# Mutating a nanobody against a sigma factor domain protein

The target is an RNA polymerase sigma factor 70 region 4 type 2 domain-containing protein from Actinomycetota.

Target sequence: MSPEEFTATYRQLLPQITKYLARRVSPSDVEEIASRIFEIAWLKRTQAPKGFELPWLYRIAGYVVANHRRSENTKASFLLGFRPIDSSPSAEEIAISDLALSEAWAKLTPAERLVISLSAFEGLDNPSAAITLEISTNAFALRLSKAKAKLRKLLS

Starting nanobody, numbered sequentially: QVQLVESGGGMVQPGGSLRLSCAASGFISNLDVSSWVRRAPGKGPEWVSTIISYTEVTYYADSVKGRFTISRDNAKNTLYLQMNSLKPEDTALYYCARSSFESILRGGPGHWGQGTQVTVSS

This is the structural model for those sequences.
Amino acid sequence: MSPEEFTATYRQLLPQITKYLARRVSPSDVEEIASRIFEIAWLKRTQAPKGFELPWLYRIAGYVVANHRRSENTKASFLLGFRPIDSSPSAEEIAISDLALSEAWAKLTPAERLVISLSAFEGLDNPSAAITLEISTNAFALRLSKAKAKLRKLLS
Amino acid sequence: QVQLVESGGGMVQPGGSLRLSCAASGFISNLDVSSWVRRAPGKGPEWVSTIISYTEVTYYADSVKGRFTISRDNAKNTLYLQMNSLKPEDTALYYCARSSFESILRGGPGHWGQGTQVTVSS
């Protein structure tokens, strides 16, 4: 694959990668981490499954984000400082619903949050998300079903 | 940029029905908190109903429970409020409000429509 072919295929995926990173890392780190993801994708480009370039990029992104979090050593103190701020003039009951969703989300395990995120936020179907996580489609479907049921129970 | 446009309001007799719609442009994710809020003449905002999309969990104010149904159509990016057995006290300007889960977690602002008028009178 030439640099021109790589750029034609992968440059248009940058907005999705940027949105993926914005959900998982500090805004100030997004550009640097995105650059690292595409550098790795270039180096490993012969391994990319044809027609599944985006899920494959999300696989790389998962590894880069995990490595970034370990090197930053920012797990507890930074996340606690980034709490929801009540800046909305919404009715009191709307604010309670927002809090209920946030609290339910916090009670999920990291693995449960990951499978829901790939489905709900990245919009991946089961085969695509299975590529991202390096598991079978059936295994992803089962994990997603269980995580979604747990989220529903926590919201009820 | 997210924009919300309500429609479906109007004048109806007591006991009648209306379906409100809230079309959204720029919808970002399948997991959000979508609500209907109403403002009667001379009163402050009153929460009516909420749906947490993706899970389809719903909540209703006691004053509308059993008469109103909130729903979403993901393909059309549209929130609905089916209002049955309408009463004069349901007369209000009805607003939709939507917040993505990512925005809720980061303390970002919700989005509001401009409202659609519902008038229930004989």

All structures and binding outcomes here are computed rather than measured.

## V57→Q + R106→W

Q: Would V57→Q + R106→W make a stronger or weaker candidate for binding?

A: Much weaker, by prediction. Originally, the binder's V57 in CDR2 rests against target L155, and its R106 in CDR3 hydrogen-bonds to the backbone of target A22. The variant has no reliable pose, so neither mutation can be singled out. The starting nanobody remains the parent sequence.

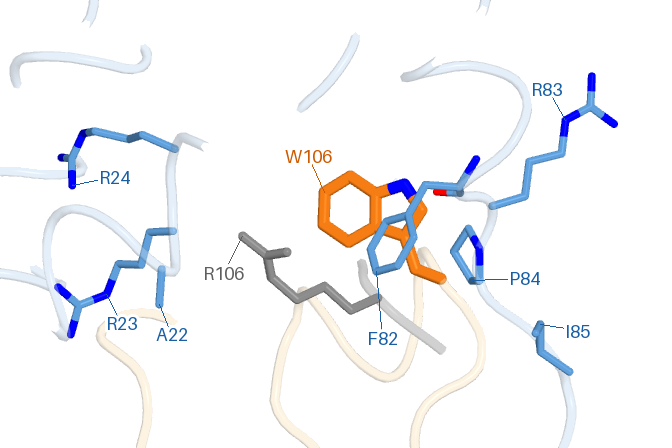
R106→W is overlaid on the parent pose near target A22, R23 and F82, with the old side chain gray, the new orange and target residues blue. These views use one predicted model apiece and draw its polar contacts as dashes; some don't hold up in repeat predictions, and the text doesn't count them.

## L31→D + V57→F + G107→Y

Q: In what direction, if any, does L31→D + V57→F + G107→Y move binding?

A: Upward, as modelled, making this the parent sequence. The pose shifts, and binder position 57 trades target L155 for K148, L151 and R152. In CDR1, position 31 loosens its contact with target F121, while CDR3's 107 stays peripheral. The phenyl ring may suit leucine and the long lysine and arginine stems, though its contribution is not isolated.

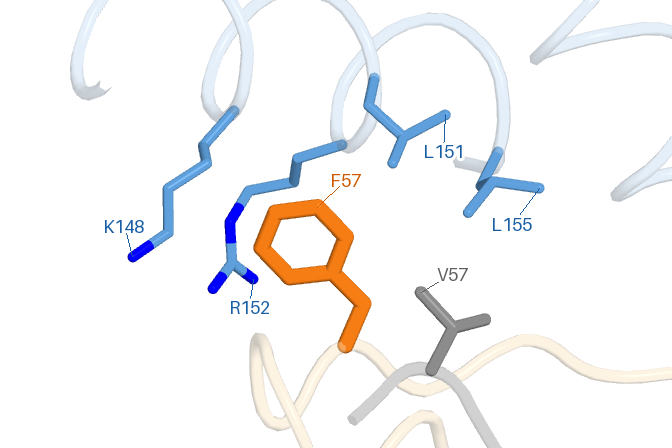
V57→F is shown beside target K148, L151, R152 and L155.

## F57→Q + F101→W

Q: Does F57→Q + F101→W reduce the binder's affinity?

A: Yes, predicted affinity falls sharply, and no dependable pose emerges. In the parent sequence, CDR3's F101 sits against target L101, W105 and F121. Tryptophan may crowd that hydrophobic patch, or glutamine may poorly replace the ring at 57.

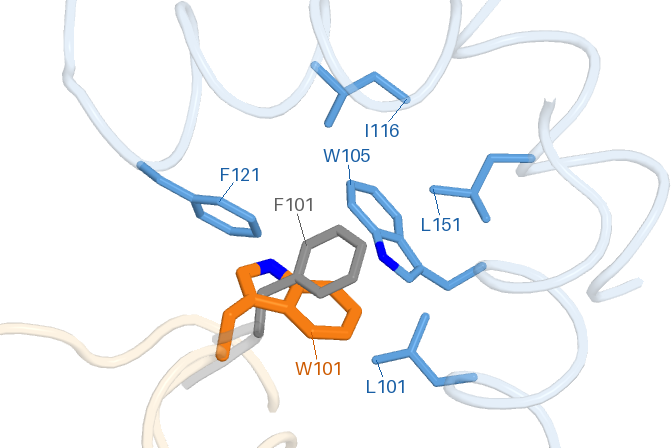
F101→W is overlaid on the parent pose near target L101, W105 and F121.

## F57→K + Y107→T + G110→H

Q: Does F57→K + Y107→T + G110→H lower affinity?

A: Yes, computed affinity drops greatly, leaving the pose uncertain. Of these binder positions, only 57 has substantial contact beforehand. Lysine there might be repelled by target K148 and R152, although the CDR3 mutations could also contribute.

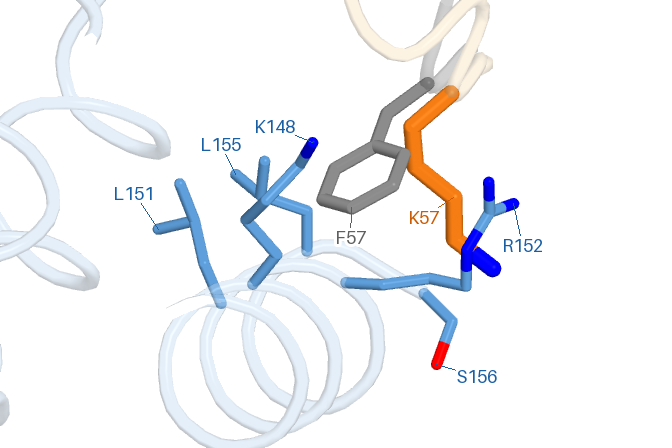
F57→K is overlaid on the parent pose near target K148, L151 and R152.

## L105→K + Y107→F

Q: What does L105→K + Y107→F do to binding?

A: It greatly weakens predicted binding, with no trustworthy pose. The binder's L105 normally lies against target W105 and F121, whereas its Y107 only grazes target I85. Putting a charge on the hydrophobic patch seems the likelier problem.

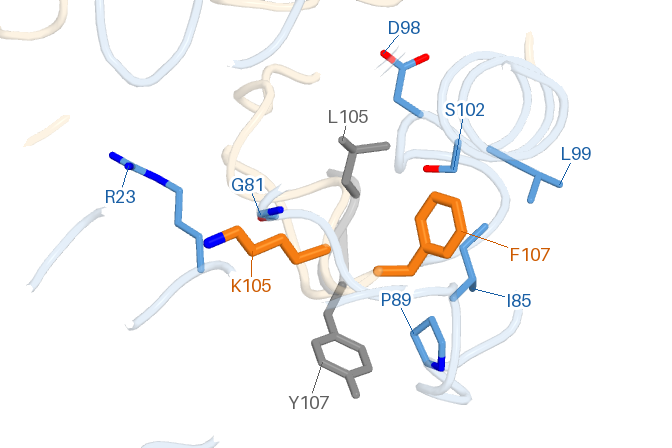
L105→K + Y107→F is shown with target I85, D98 and S102.

## F101→I + S103→Q

Q: Is F101→I + S103→Q positive, negative or null for affinity?

A: Strongly negative, by prediction, and the binder cannot be placed reliably. Its S103 has no consistent contact to lose, so suspicion falls on 101, where isoleucine may cover target W105 and F121 less well than a ring does.

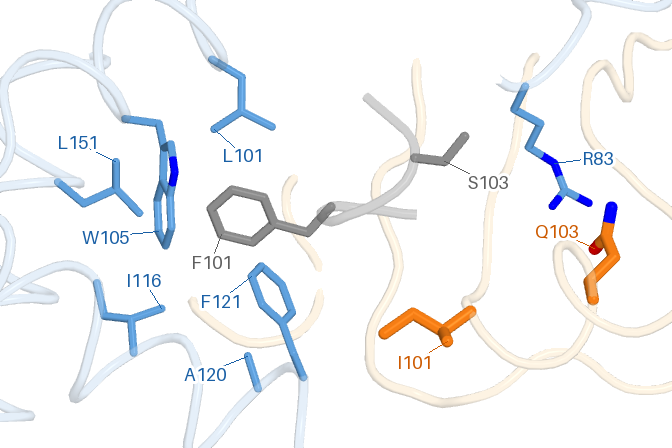
F101→I + S103→Q is overlaid on the parent pose near target L101, W105 and F121.

## Y54→E + Y59→G + L105→Q

Q: Would Y54→E + Y59→G + L105→Q make a stronger or weaker candidate?

A: Far weaker, as computed, with no convincing pose. In the parent's CDR2, Y54 hydrogen-bonds to target S119 and contacts A120 and K148, while Y59 meets target A100 and L155. Removing both rings and making binder position 105 polar probably strips away too much packing.

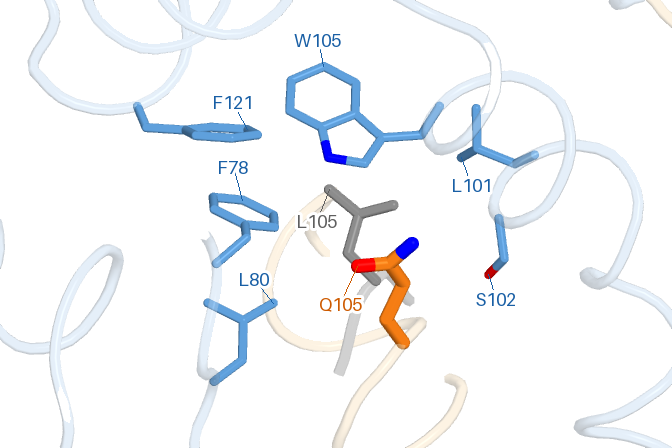
L105→Q is overlaid on the parent pose near target S102, W105 and F121.

## I104→N + G110→A

Q: Which way, if any, does I104→N + G110→A move binding?

A: Upward, by prediction, so both CDR3 mutations join the parent sequence. The binder's I104 presses against target D98 and L101, which asparagine only brushes. Position 110 has no regular contact either way. A polar residue may be more comfortable beside the aspartate, but the contacts do not explain the gain.

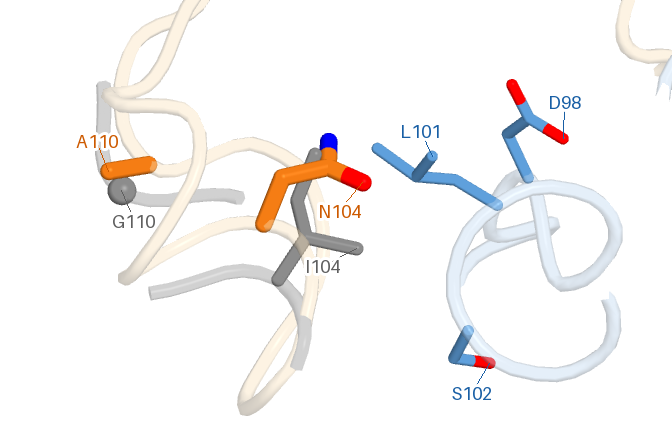
I104→N + G110→A is shown with target D98, L101 and S102.

## D31→I + Y54→A + F101→L

Q: Does D31→I + Y54→A + F101→L reduce the binder's affinity?

A: Yes, modelled affinity falls steeply, and the pose is unresolved. The binder's D31 is marginal to the interface. The loss more plausibly comes from removing two well-packed rings, along with the hydrogen bond to target S119.

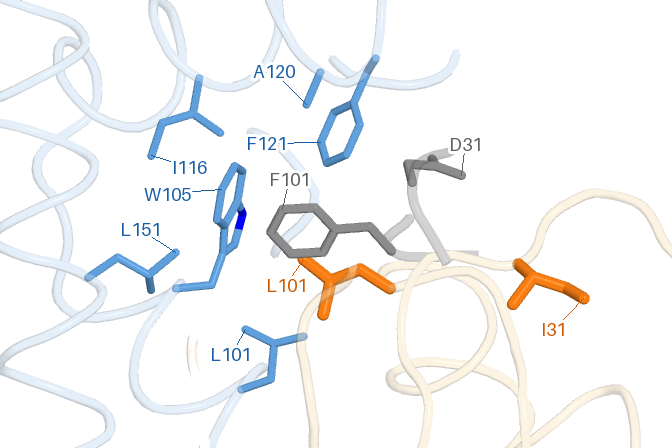
D31→I + F101→L is overlaid on the parent pose near target W105, A120 and F121.

## Y107→G

Q: Does Y107→G lower affinity?

A: No, predicted affinity seems steady. The binder's tyrosine only skims target R83, and glycine makes no lasting contact, suggesting this side chain is dispensable. The parent sequence keeps Y107.

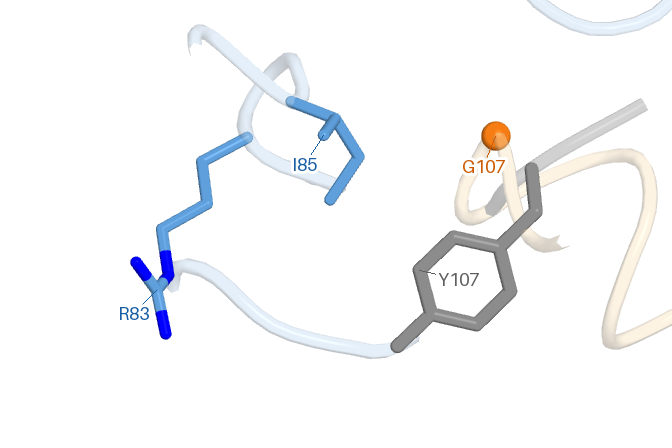
Y107→G is shown near target R83 and I85.

## N104→V + R106→F

Q: What does N104→V + R106→F do to binding?

A: It weakens modelled binding. Light contacts become closer ones: binder V104 meets target D98 and L101, and binder F106 meets target F82 and F121. However, the pose shifts and framework P45 loses target I96, so local packing may come at a cost elsewhere. Neither mutation is kept.

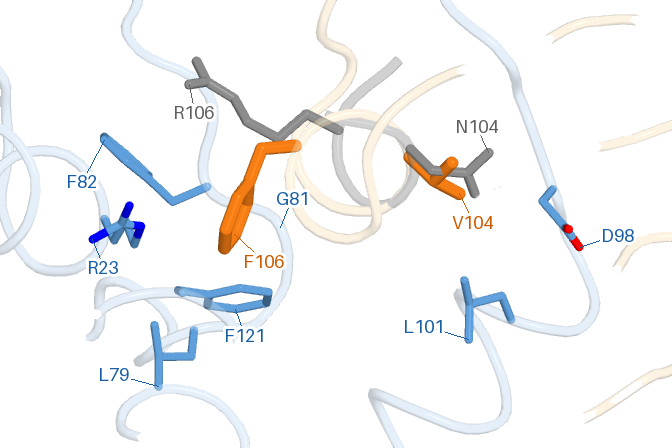
N104→V + R106→F is shown with target F82, D98, L101 and F121.

## T55→L

Q: Is T55→L positive, negative or null for affinity?

A: Strongly positive, by prediction, and L55 enters the parent sequence. Threonine at this CDR2 position contacts target K148. Leucine also reaches target L151 and makes a backbone hydrogen bond to R152, although binder Y59 loses target A100. A fully nonpolar side chain probably suits this helix face better.

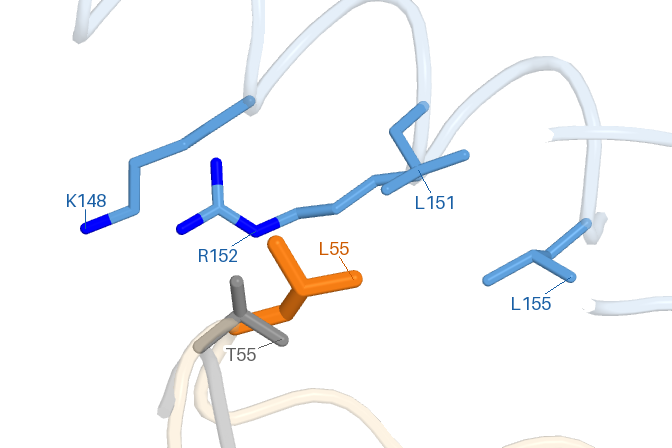
T55→L is shown beside target K148, L151 and R152.

## L55→V

Q: Would L55→V make a stronger or weaker candidate?

A: Neither; it is predicted to be about equivalent, and L55 stays. Valine lies against target K148 and R152 without leucine's L151 contact or backbone hydrogen bond. Since valine is about threonine's size, hydrophobic character seems to matter more here than reach.

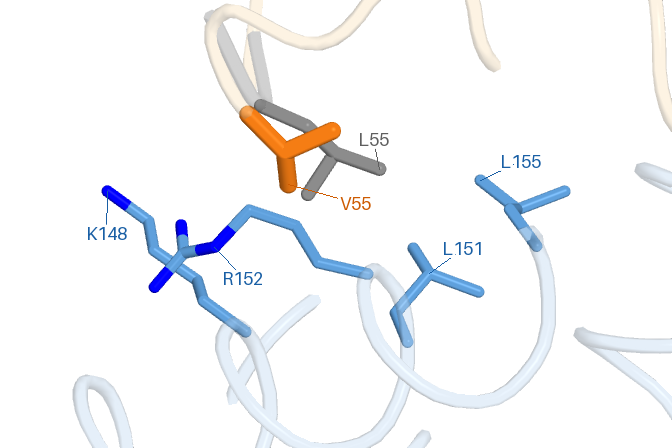
L55→V is shown beside target K148, L151 and R152.

## F57→Y + R106→V

Q: In what direction, if any, does F57→Y + R106→V move binding?

A: Computed binding stays put, as does the parent sequence. Tyrosine preserves the ring's contacts with target R152 and L155, adding a hydrogen bond to the R152 backbone without evident benefit. Binder position 106 makes only glancing contacts as either residue.

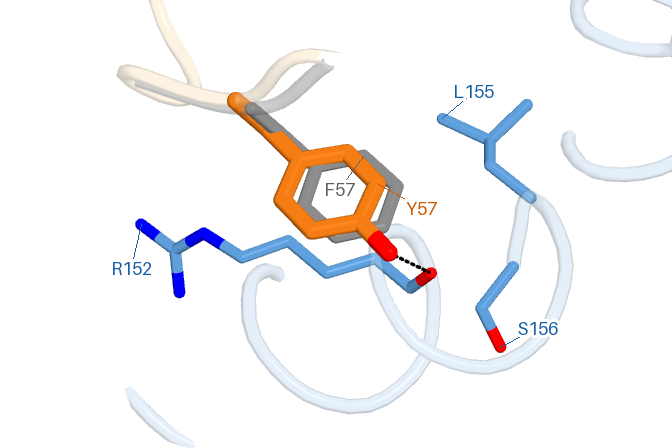
F57→Y is shown beside target R152, L155 and S156.

## L55→W + L105→G

Q: Does L55→W + L105→G reduce the binder's affinity?

A: Yes, predicted affinity drops heavily. Tryptophan adds contacts with target I116 and A120, but glycine exchanges packing against target L101, W105 and F121 for a backbone hydrogen bond to S102. The pose shifts, breaking framework R39's salt bridge to target E92. Lost packing, added bulk or both could be responsible.

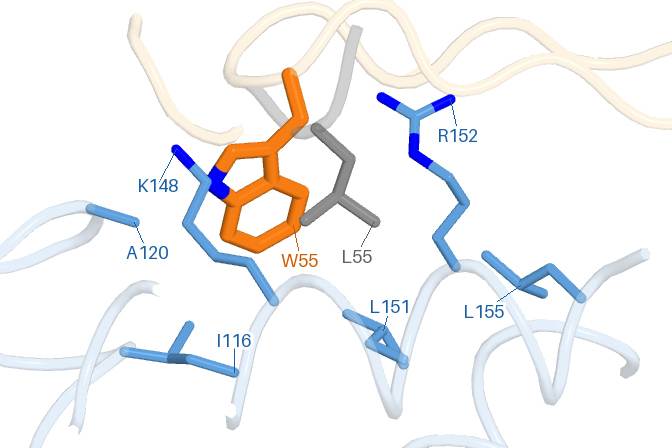
L55→W is shown with target I116, A120, K148 and L151.

## Y54→F + F57→R + E102→G

Q: Does Y54→F + F57→R + E102→G lower affinity?

A: Yes, a large decrease is predicted, with no credible pose. The binder loses the hydroxyl that bonds to target S119 and CDR3's salt bridge to target R23, and gains a positive charge near target R152. Any of these could matter.

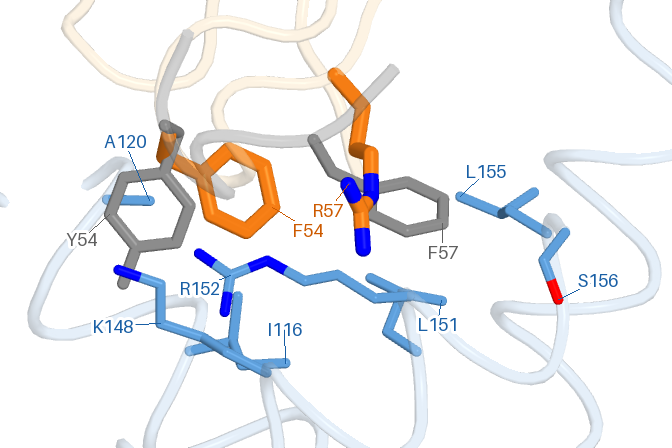
Y54→F + F57→R is overlaid on the parent pose near target A120, K148 and R152.

## What the target wants

The best design carries L31→D + T55→L + V57→F + I104→N + G107→Y + G110→A and is predicted to bind far better than the starting nanobody.

Its sequence: QVQLVESGGGMVQPGGSLRLSCAASGFISNDDVSSWVRRAPGKGPEWVSTIISYLEFTYYADSVKGRFTISRDNAKNTLYLQMNSLKPEDTALYYCARSSFESNLRYGPAHWGQGTQVTVSS

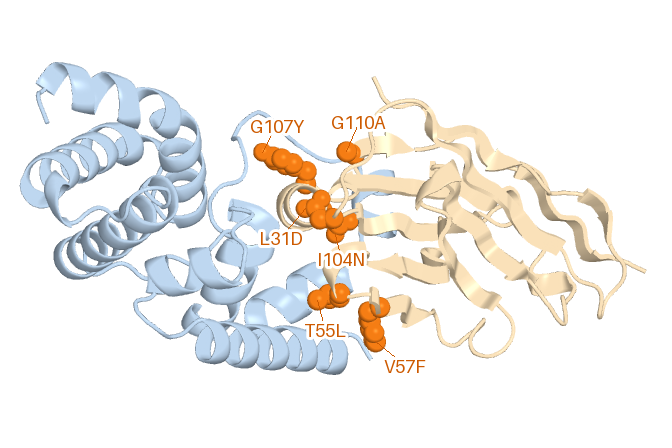
The whole complex shows the target in pale blue and the binder in pale orange, with mutated side chains as orange spheres.

In CDR2, the predictions favor leucine or valine at 55 and an aromatic ring at 57, facing the target helix from K148 to L155. They also favor keeping Y54 and Y59, which hydrogen-bond to target S119 and D98 respectively.

In CDR3, they favor F101 and L105 against target L101, W105 and F121, with acidic E102 paired to target R23. Support for these residues and the CDR2 rings comes from combined mutations. Binder position 104 appears to suit asparagine, while 107 can do without a side chain. The framework adds contacts with target E92 and I96.

The predictions argue against glutamine or a positive charge at binder position 57, polar residues or glycine at 105, and replacing Y54 or F101. Extra contacts alone do not ensure better predicted binding.